The starting design is a 91-residue minibinder that lays its second and third helices against its target, a bacterial four helix bundle protein.

Target sequence: MKDTPIKTKSYAFAIRIVRLFQWLCKERNEYILSKQILRCGTSIGANVEEASGAYSGKDFAAKIQIAFKEALETRYWLRLLHDTDYIQTSAFESLNNDCEELVRILSATTKTLREKACSVQETPDFDPDSLYASPTPNS

Starting binder sequence: GEEELEKQIEDESLSVKERSDALIRLINVQMQKLVDEIKALRAQGKTGSAAFSRAERKLVAFLKLLNRVNKSEKTEEEHQAFKKEYRELKQ

Here is the predicted structure of the unmutated complex.
């Protein structure tokens, strides 16, 4: 199975989220937001992996929409943890940059798939990984 | 549960460190309730509501209190002050 940038990036991000979860529990006695961010932060990659099993654009779009919502939730918890001084600015910027990259890819992909919603064709040679869009640059 | 932790923060047979640990766990209990409320309101499309804003502010306050408890020397005077703040926030 071919690795795509989104699969690689979302898996690397999940590892960082697991480490953040462990640190928050051990060093900050914070168990609630840490569990939330663990769930949503690792679910991005989990849903990207499920999307690799899609056999139609519609099925793929459903999985990507879930991953997108999980990335948005992760961004919210990261900001909250930073604004309450649980993570240092340098660590926040690093994690948030990774999360924002995932948000941009997933947002662009959902937009592209929404624009193609009316032309659905299911075929045995369907390759869901070909449906990913490149994100637009931040200005 | 929460009822037992509420007894522990008042229990003079426990060290101040043990009472502080119980308070930390109580703060986490209240944060869980607030996270559940925030997520429920978001699922209802009510992120612009006064209820959502109040829940967010309360969650921030408990997070900041937790941070101060974690960084404290956990003295008796500090525990009493944090406990008072906890009860005011819980209201």
């Amino acid at each position: 199975m071919k690795d795509t940038p989104i699969k690689t990036k979302s898996y690397a991000f999940a590892i960082r989220i697991v480490r953040l979860f462990q640190w928050l529990c051990k060093e900050r006695n914070e168990y609630i937001l840490s569990k939330q961010i663990l769930r949503c932060g690792t679910s991005i990659g989990a849903n990207v992996e499920e999307a690799s099993g899609a056999y139609s654009g519609k099925d793929f779009a459903a999985k990507i929409q879930i991953a997108f919502k999980e990335a948005l939730e992760t961004r919210y918890w990261l900001r909250l943890l930073h604004d309450t001084d649980y993570i240092q600015t340098s660590a926040f910027e690093s994690l948030n940059n990774d999360c924002e990259e995932l948000v941009r890819i997933l947002s662009a992909t959902t937009k592209t798939l929404r624009e193609k919603a009316c032309s659905v064709q299911e075929t045995p040679d369907f390759d869901p990984d070909s449906l990913y869009a490149s994100p637009t640059p931040n200005s | 549960g929460e009822e037992e932790l509420e007894k522990q923060i008042e229990d003079e047979s426990l060290s101040v460190k043990e009472r502080s640990d119980a308070l930390i766990r109580l703060i986490n209990v209240q944060m869980q309730k607030l996270v559940d409320e925030i997520k429920a309101l978001r699922a209802q499309g009510k992120t612009g509501s006064a209820a959502f804003s109040r829940a967010e502010r309360k969650l921030v306050a408990f997070l900041k209190l937790l941070n101060r408890v974690n960084k404290s020397e956990k003295t008796e005077e500090e525990h009493q002050a944090f406990k008072k703040e906890y009860r005011e926030l819980k209201q």

On the binder's helix 2, Asn28, Met31, Gln32 and Val35 gather around target Ile32, while Lys39 hydrogen-bonds to target Gln36. On helix 3, Glu56 meets target Tyr76, and Leu59, Val60 and Leu63 cover a largely hydrophobic patch formed by target Leu33, Leu80, Thr84 and Tyr86. Binder Leu66, Asn67 and Asn70 reach the neighbouring target loops.

All structures and binding effects here are computed estimates that only experiments could confirm. Each step changes the binder and is compared with the reference, the best design so far, beginning with the starting design.

Would the Asn28Ile variant be expected to bind the target less well than the reference?

Result: Yes, it is predicted to bind far less well. Asn28, on helix 2, hydrogen-bonds to the backbone of target Asn29 and Tyr31 and rests against Ile32. An isoleucine side chain cannot form such bonds, which may explain the loss, although the variant cannot be placed reliably enough to read its contacts.

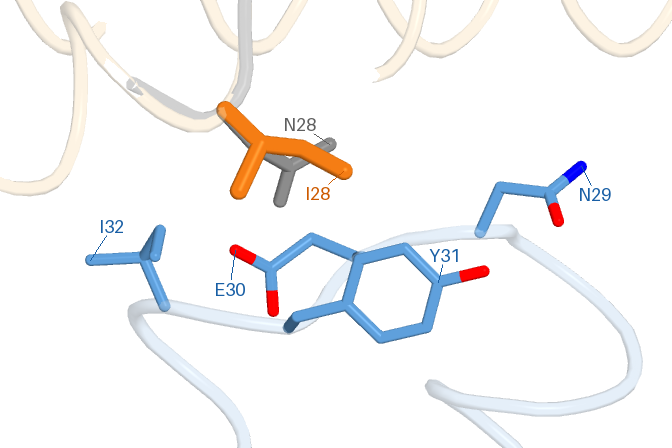
Asn28Ile is laid onto the reference pose near target Asn29, Glu30, Tyr31 and Ile32, with the old side chain gray, the new one orange and target residues blue. Only one of the repeated predictions is pictured each time, with dashes for its possible hydrogen bonds; the text counts only contacts that most of the models share.

Does Met31Phe make this a better binder in the predictions?

Result: No, a far worse one. Met31, on helix 2, lies against target Glu30 and Ile32, whereas phenylalanine touches Ile32 and Leu33. Both side chains are hydrophobic, so shape may be what matters, with flexible methionine following this surface better than a rigid ring.

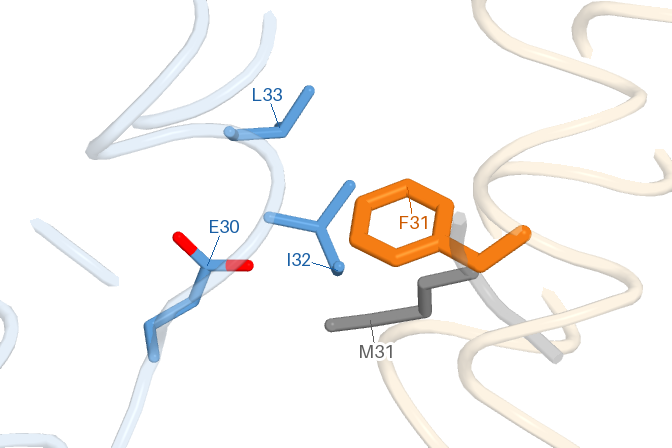
Met31Phe is shown with target Glu30, Ile32 and Leu33.

Do Asn28Trp and Val35Tyr together bring about stronger predicted binding?

Result: No, computed binding weakens. Trp28 touches target Asn29, Tyr31 and Ile32 without asparagine's backbone hydrogen bonds. Tyr35, further along helix 2, keeps valine's contacts with target Gln36 and Trp77 but leaves Ile32. It hydrogen-bonds to Gln36, while binder Lys39 stops doing so. The lost polar contacts may outweigh the new ones, but neither change can be blamed alone.

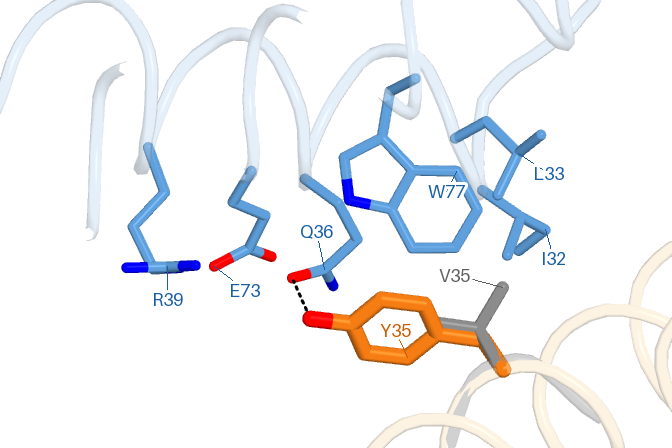
Val35Tyr is shown among target residues including Ile32, Gln36 and Trp77.

Is the binder predicted to bind better with Val35Ile and Leu59Trp?

Result: No, worse. Ile35 keeps valine's partners. On helix 3, Trp59 extends leucine's contact with target Leu80 to Leu33 and Trp77. However, binder Asn28, Val60 and Leu63 lose touch with target Ile32, Thr84 and Leu33, respectively, suggesting that the pair's added bulk displaces existing packing.

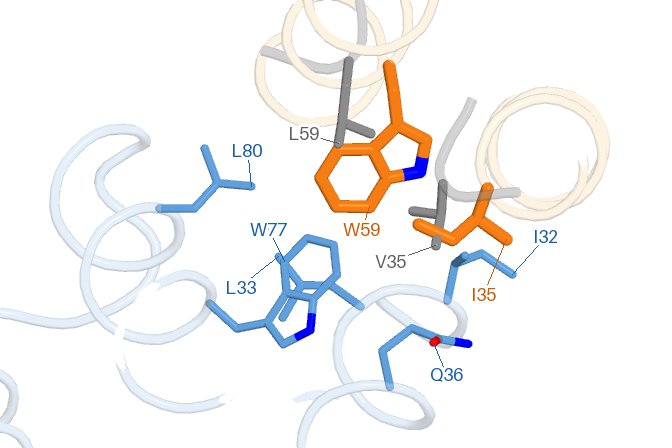
Val35Ile and Leu59Trp appear with target Ile32, Leu33, Gln36, Trp77 and Leu80.

Would a variant with Phe52Lys and Leu66Val be expected to bind less well than the reference?

Result: No, it is predicted to bind about as well, and the reference stays. Both positions are on helix 3. Phe52 only grazes target Tyr76, and lysine finds no lasting partner. Leu66 rests on target Glu30, while valine just brushes Tyr86. Neither original contact appears essential here.

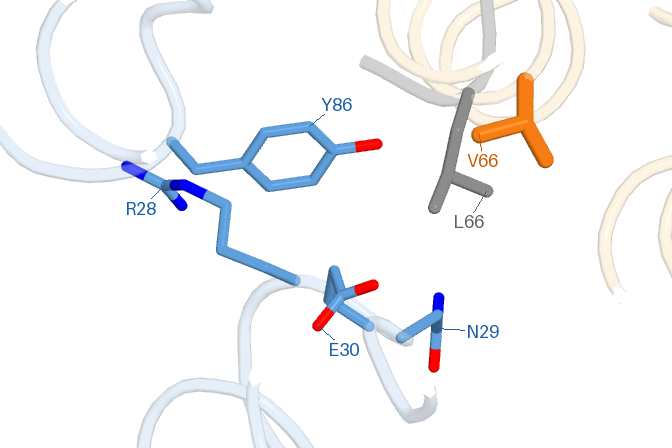
Leu66Val is shown with target Arg28, Asn29, Glu30 and Tyr86.

Does Leu63Trp make this a better binder in the predictions?

Result: No, a far worse one. Leu63, on helix 3, nestles among target Leu33, Leu80, Thr84 and Tyr86, and its backbone hydrogen-bonds to Tyr86. The tryptophan variant has no dependable bound arrangement, so its contacts are uncertain. The double ring is plausibly too large for this site.

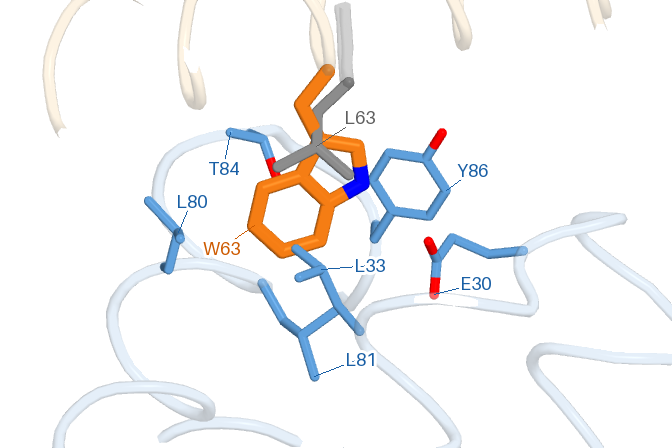
Leu63Trp is shown among target residues including Leu33, Leu80, Thr84 and Tyr86.

Do Met31Phe and Lys39Arg bring about stronger predicted binding than the reference has?

Result: No, computed binding weakens sharply. In the reference, these helix 2 residues supply packing against target Glu30 and Ile32 and a hydrogen bond to target Gln36. How the variant sits is unclear. Since Met31Phe is already very costly alone, this step says little about arginine at position 39.

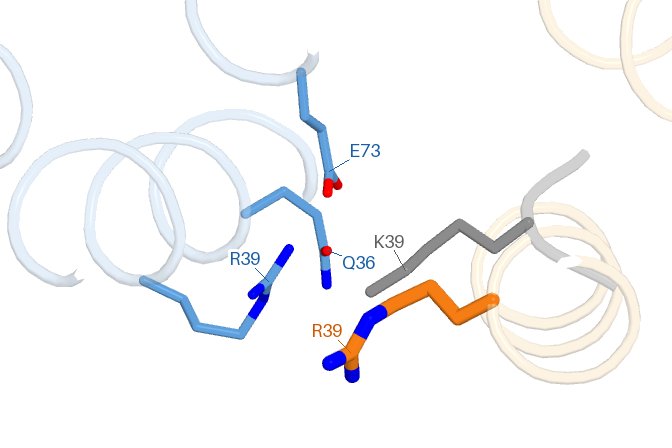
Lys39Arg appears beside target Gln36, Arg39 and Glu73.

Is the binder predicted to bind better with Leu63Arg?

Result: No, much worse. Arginine hydrogen-bonds to target Tyr86 and to the backbone of Thr84 and Asp85, but gives up leucine's contacts with target Leu33 and Leu80. New hydrogen bonds apparently cannot repay the lost hydrophobic packing and the cost of bringing a charge to an oily patch.

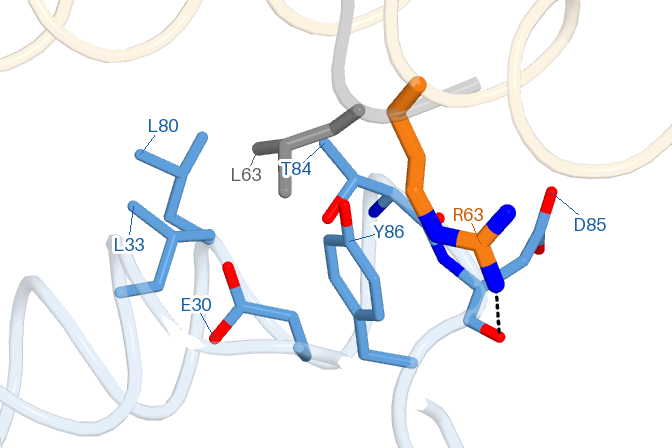
Leu63Arg is shown among target residues including Leu33, Leu80, Thr84, Asp85 and Tyr86.

Would the Leu63Phe variant be expected to bind less well than the reference?

Result: Yes, it is predicted to bind far less well. Phenylalanine retains target Leu33, Thr84 and Tyr86 and adds Glu30, but loses Leu80 and the backbone hydrogen bond to Tyr86. Taken with tryptophan and arginine, this suggests that the site needs leucine's size and shape as well as its hydrophobicity.

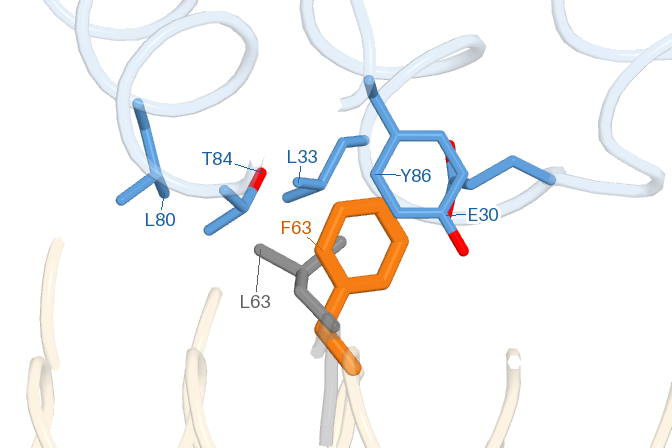
Leu63Phe appears with target Glu30, Leu33, Leu80, Thr84 and Tyr86.

Do Asn28Leu and Val35Ile make this a better binder in the predictions?

Result: No, a worse one. Leu28 leans on target Tyr31 and Ile32 but lacks asparagine's hydrogen bonds. Ile35 adds a contact with target Leu33, which binder Leu63 loses. The two effects cannot be separated, though the outcome fits a preference for a small polar residue at position 28.

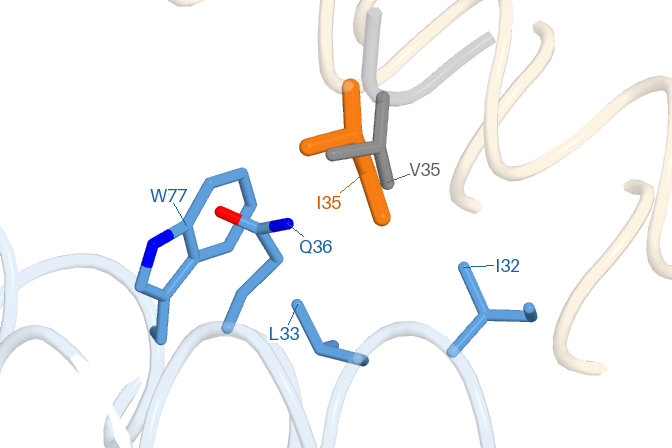
Val35Ile is shown with target Ile32, Leu33, Gln36 and Trp77.

Does Leu59Gln bring about stronger predicted binding?

Result: No, computed binding weakens. Glutamine still touches target Leu80, as leucine does, but binder Val35 loses contact with target Trp77. A polar amide is probably a poor partner for Leu80, which offers no side-chain hydrogen bond to replace those the amide makes with water.

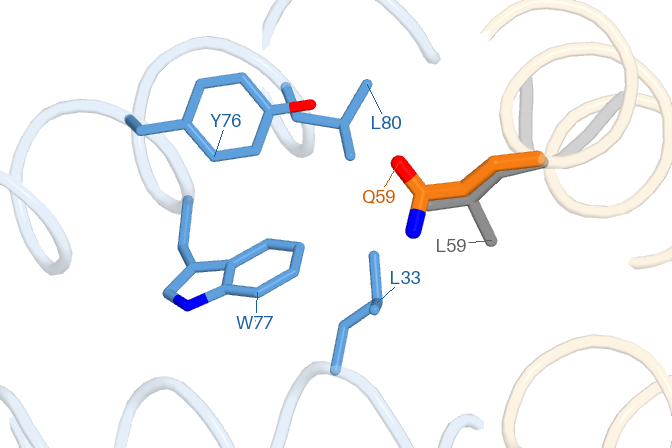
Leu59Gln appears with target Leu33, Tyr76, Trp77 and Leu80.

Is the binder predicted to bind better with Val35Trp?

Result: No, worse. Tryptophan touches the same target residues as valine: Ile32, Gln36 and Trp77. Binder Asn67 gains a hydrogen bond to the backbone of target Asp85, but binder Lys39 loses its bond to Gln36, as it does in the Tyr35 variant. A large ring here may crowd the lysine one helical turn away.

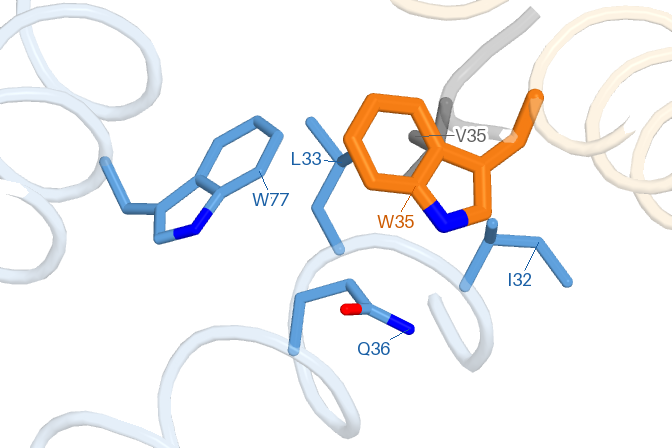
Val35Trp is shown with target Ile32, Leu33, Gln36 and Trp77.

Would a variant with Ser20Thr and Val60Ala be expected to bind less well than the reference?

Result: No, it is predicted to bind better and becomes the reference. Position 20, on helix 2, has no lasting target contact with either residue. On helix 3, Val60 presses on target Thr84, while alanine only skims Leu80 and Thr84. Binder Leu59 now reaches target Leu33, and binder Lys64 reaches Thr84. The smaller side chain may let its neighbours settle closer, but neither change is tested alone.

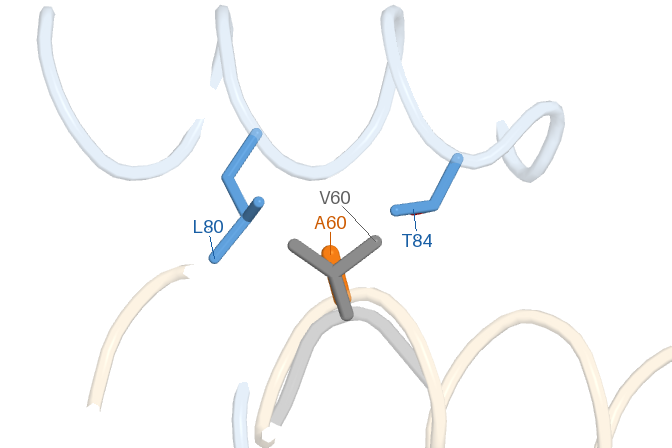
Val60Ala appears beside target Leu80 and Thr84.

Does Ala51Glu make this a better binder in the predictions?

Result: Yes, it does, and the change is carried forward. Neither alanine nor glutamate at this helix 3 position stays in contact with the target, and elsewhere binder Val35 loses touch with target Ile32. The contacts do not explain the gain.

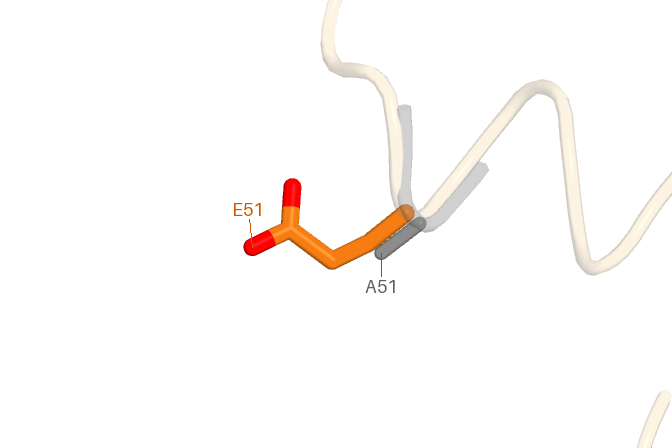
Ala51Glu is shown with no target residue near enough to be drawn.

Does Asn67Glu bring about stronger predicted binding?

Result: No; computed binding roughly matches the reference, which is kept. Asn67, on helix 3, lies against target Tyr86 and hydrogen-bonds to it through the backbone. Glutamate instead forms a salt bridge with target Arg28, while binder Lys64 leaves target Thr84 and binder Asn70 loses its bond to the Arg28 backbone. The gain and losses seem to cancel.

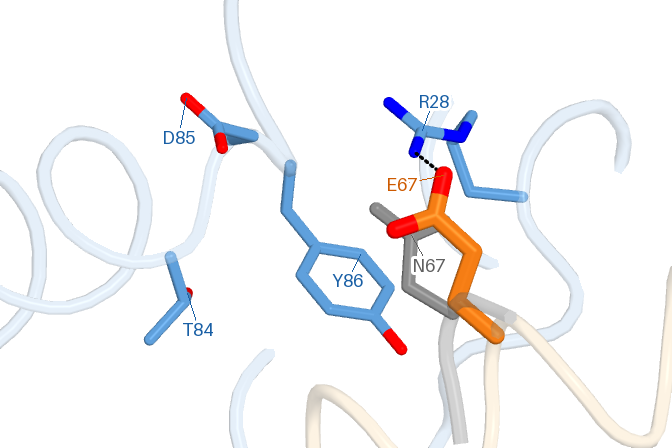
Asn67Glu appears with target Arg28, Thr84, Asp85 and Tyr86.

Is the binder predicted to bind better with Lys39Ser?

Result: No, worse. Binder Lys39 sits near the similarly charged target Arg39, but also hydrogen-bonds to target Gln36. Serine removes the charge and hardly reaches Gln36. Lysine's reach and bond appear to be worth more than any repulsion, even though the variant adds contacts from binder Val35 and Arg42 to target Ile32 and Glu73, respectively.

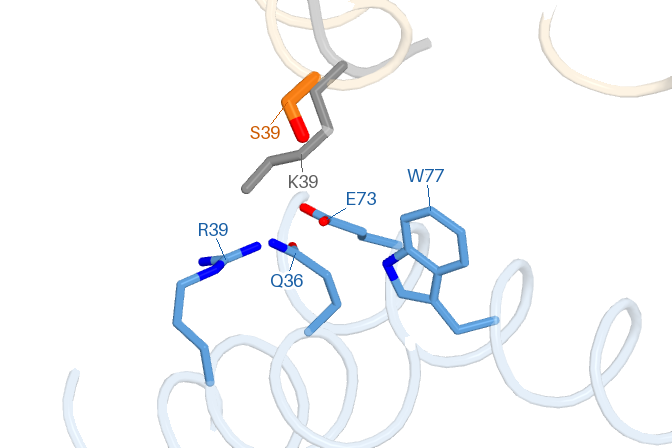
Lys39Ser is shown with target Gln36, Arg39, Glu73 and Trp77.

Would a variant with Val35Tyr and Lys64Asn be expected to bind less well than the reference?

Result: Yes, it is predicted to bind far less well. Tyr35 keeps valine's packing against target Gln36 and Trp77, and again hydrogen-bonds to Gln36 as binder Lys39 lets go. On helix 3, the shorter Asn64 loses lysine's contact with target Thr84. Both losses may contribute, in unknown shares.

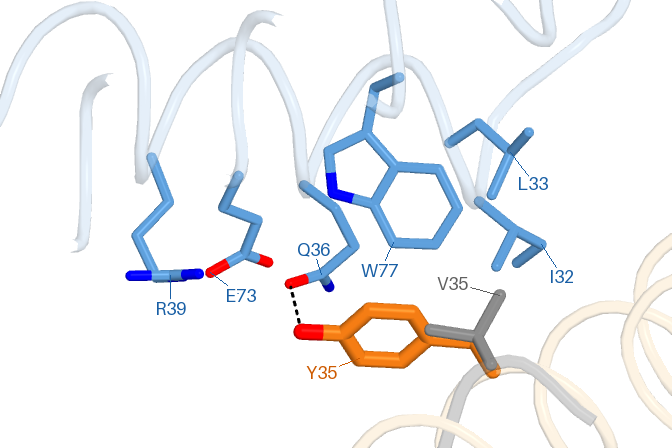
Val35Tyr appears among target residues including Gln36, Arg39 and Trp77.

Does Arg42Met make this a better binder in the predictions?

Result: Yes, it does, and the variant becomes the reference. Both side chains reach from helix 2 to lie against target Tyr76, so the contacts alone do not explain the gain. Methionine may cover the aromatic ring without the cost of partly shielding a charge from water.

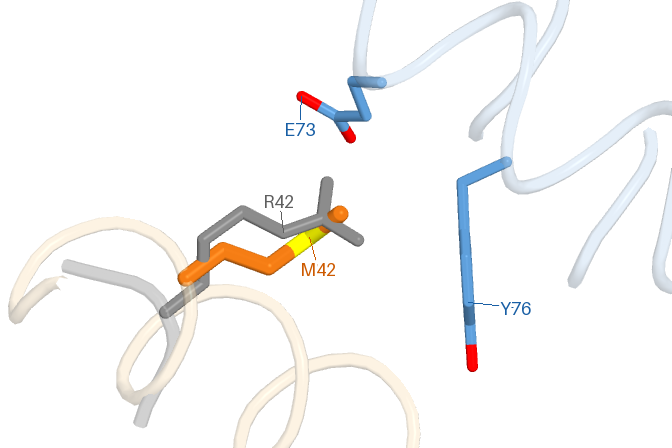
Arg42Met is shown beside target Glu73 and Tyr76.

The best design overall carries Ser20Thr, Arg42Met, Ala51Glu and Val60Ala. It is predicted to bind far better than the starting design, and its interface is modelled with confidence.

Final binder sequence: GEEELEKQIEDESLSVKERTDALIRLINVQMQKLVDEIKALMAQGKTGSAEFSRAERKLAAFLKLLNRVNKSEKTEEEHQAFKKEYRELKQ

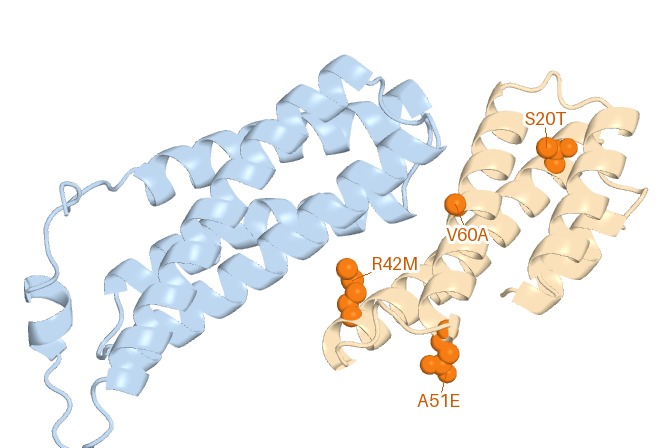
The whole final complex is shown with the target pale blue, the binder pale orange and the side chains that differ from the start as orange spheres.

What does this target want from a binder?

The predictions favor medium-sized aliphatic side chains over the patch around target Leu33 and Leu80. Binder Leu63 is the clearest case, with Leu59 beside it, and a small alanine at position 60 is favored at least in company with Thr20. Binder Lys64 and Asn67 border the patch at target Thr84 and Tyr86, though position 67 also accepts glutamate.

On helix 2, they favor Asn28 and flexible Met31 against target Ile32, although the starting hydrogen bonds of Asn28 are not seen in the final complex. They also favor compact Val35 against target Gln36 and Trp77, with Lys39 long enough to hydrogen-bond to Gln36. At target Tyr76, binder position 42 does better with methionine than arginine. Binder Phe52 and Glu56 share that ring, and Glu56 also forms a salt bridge with target Arg79. Binder Glu51 helps without any lasting contact.

The predictions argue against aromatic rings at binder positions 31, 35 and 63, polar or charged replacements for Leu59 and Leu63, hydrophobic replacements for Asn28, and shortening Lys39 to serine. On this surface, an added contact seldom seems to pay if it unsettles those already in place.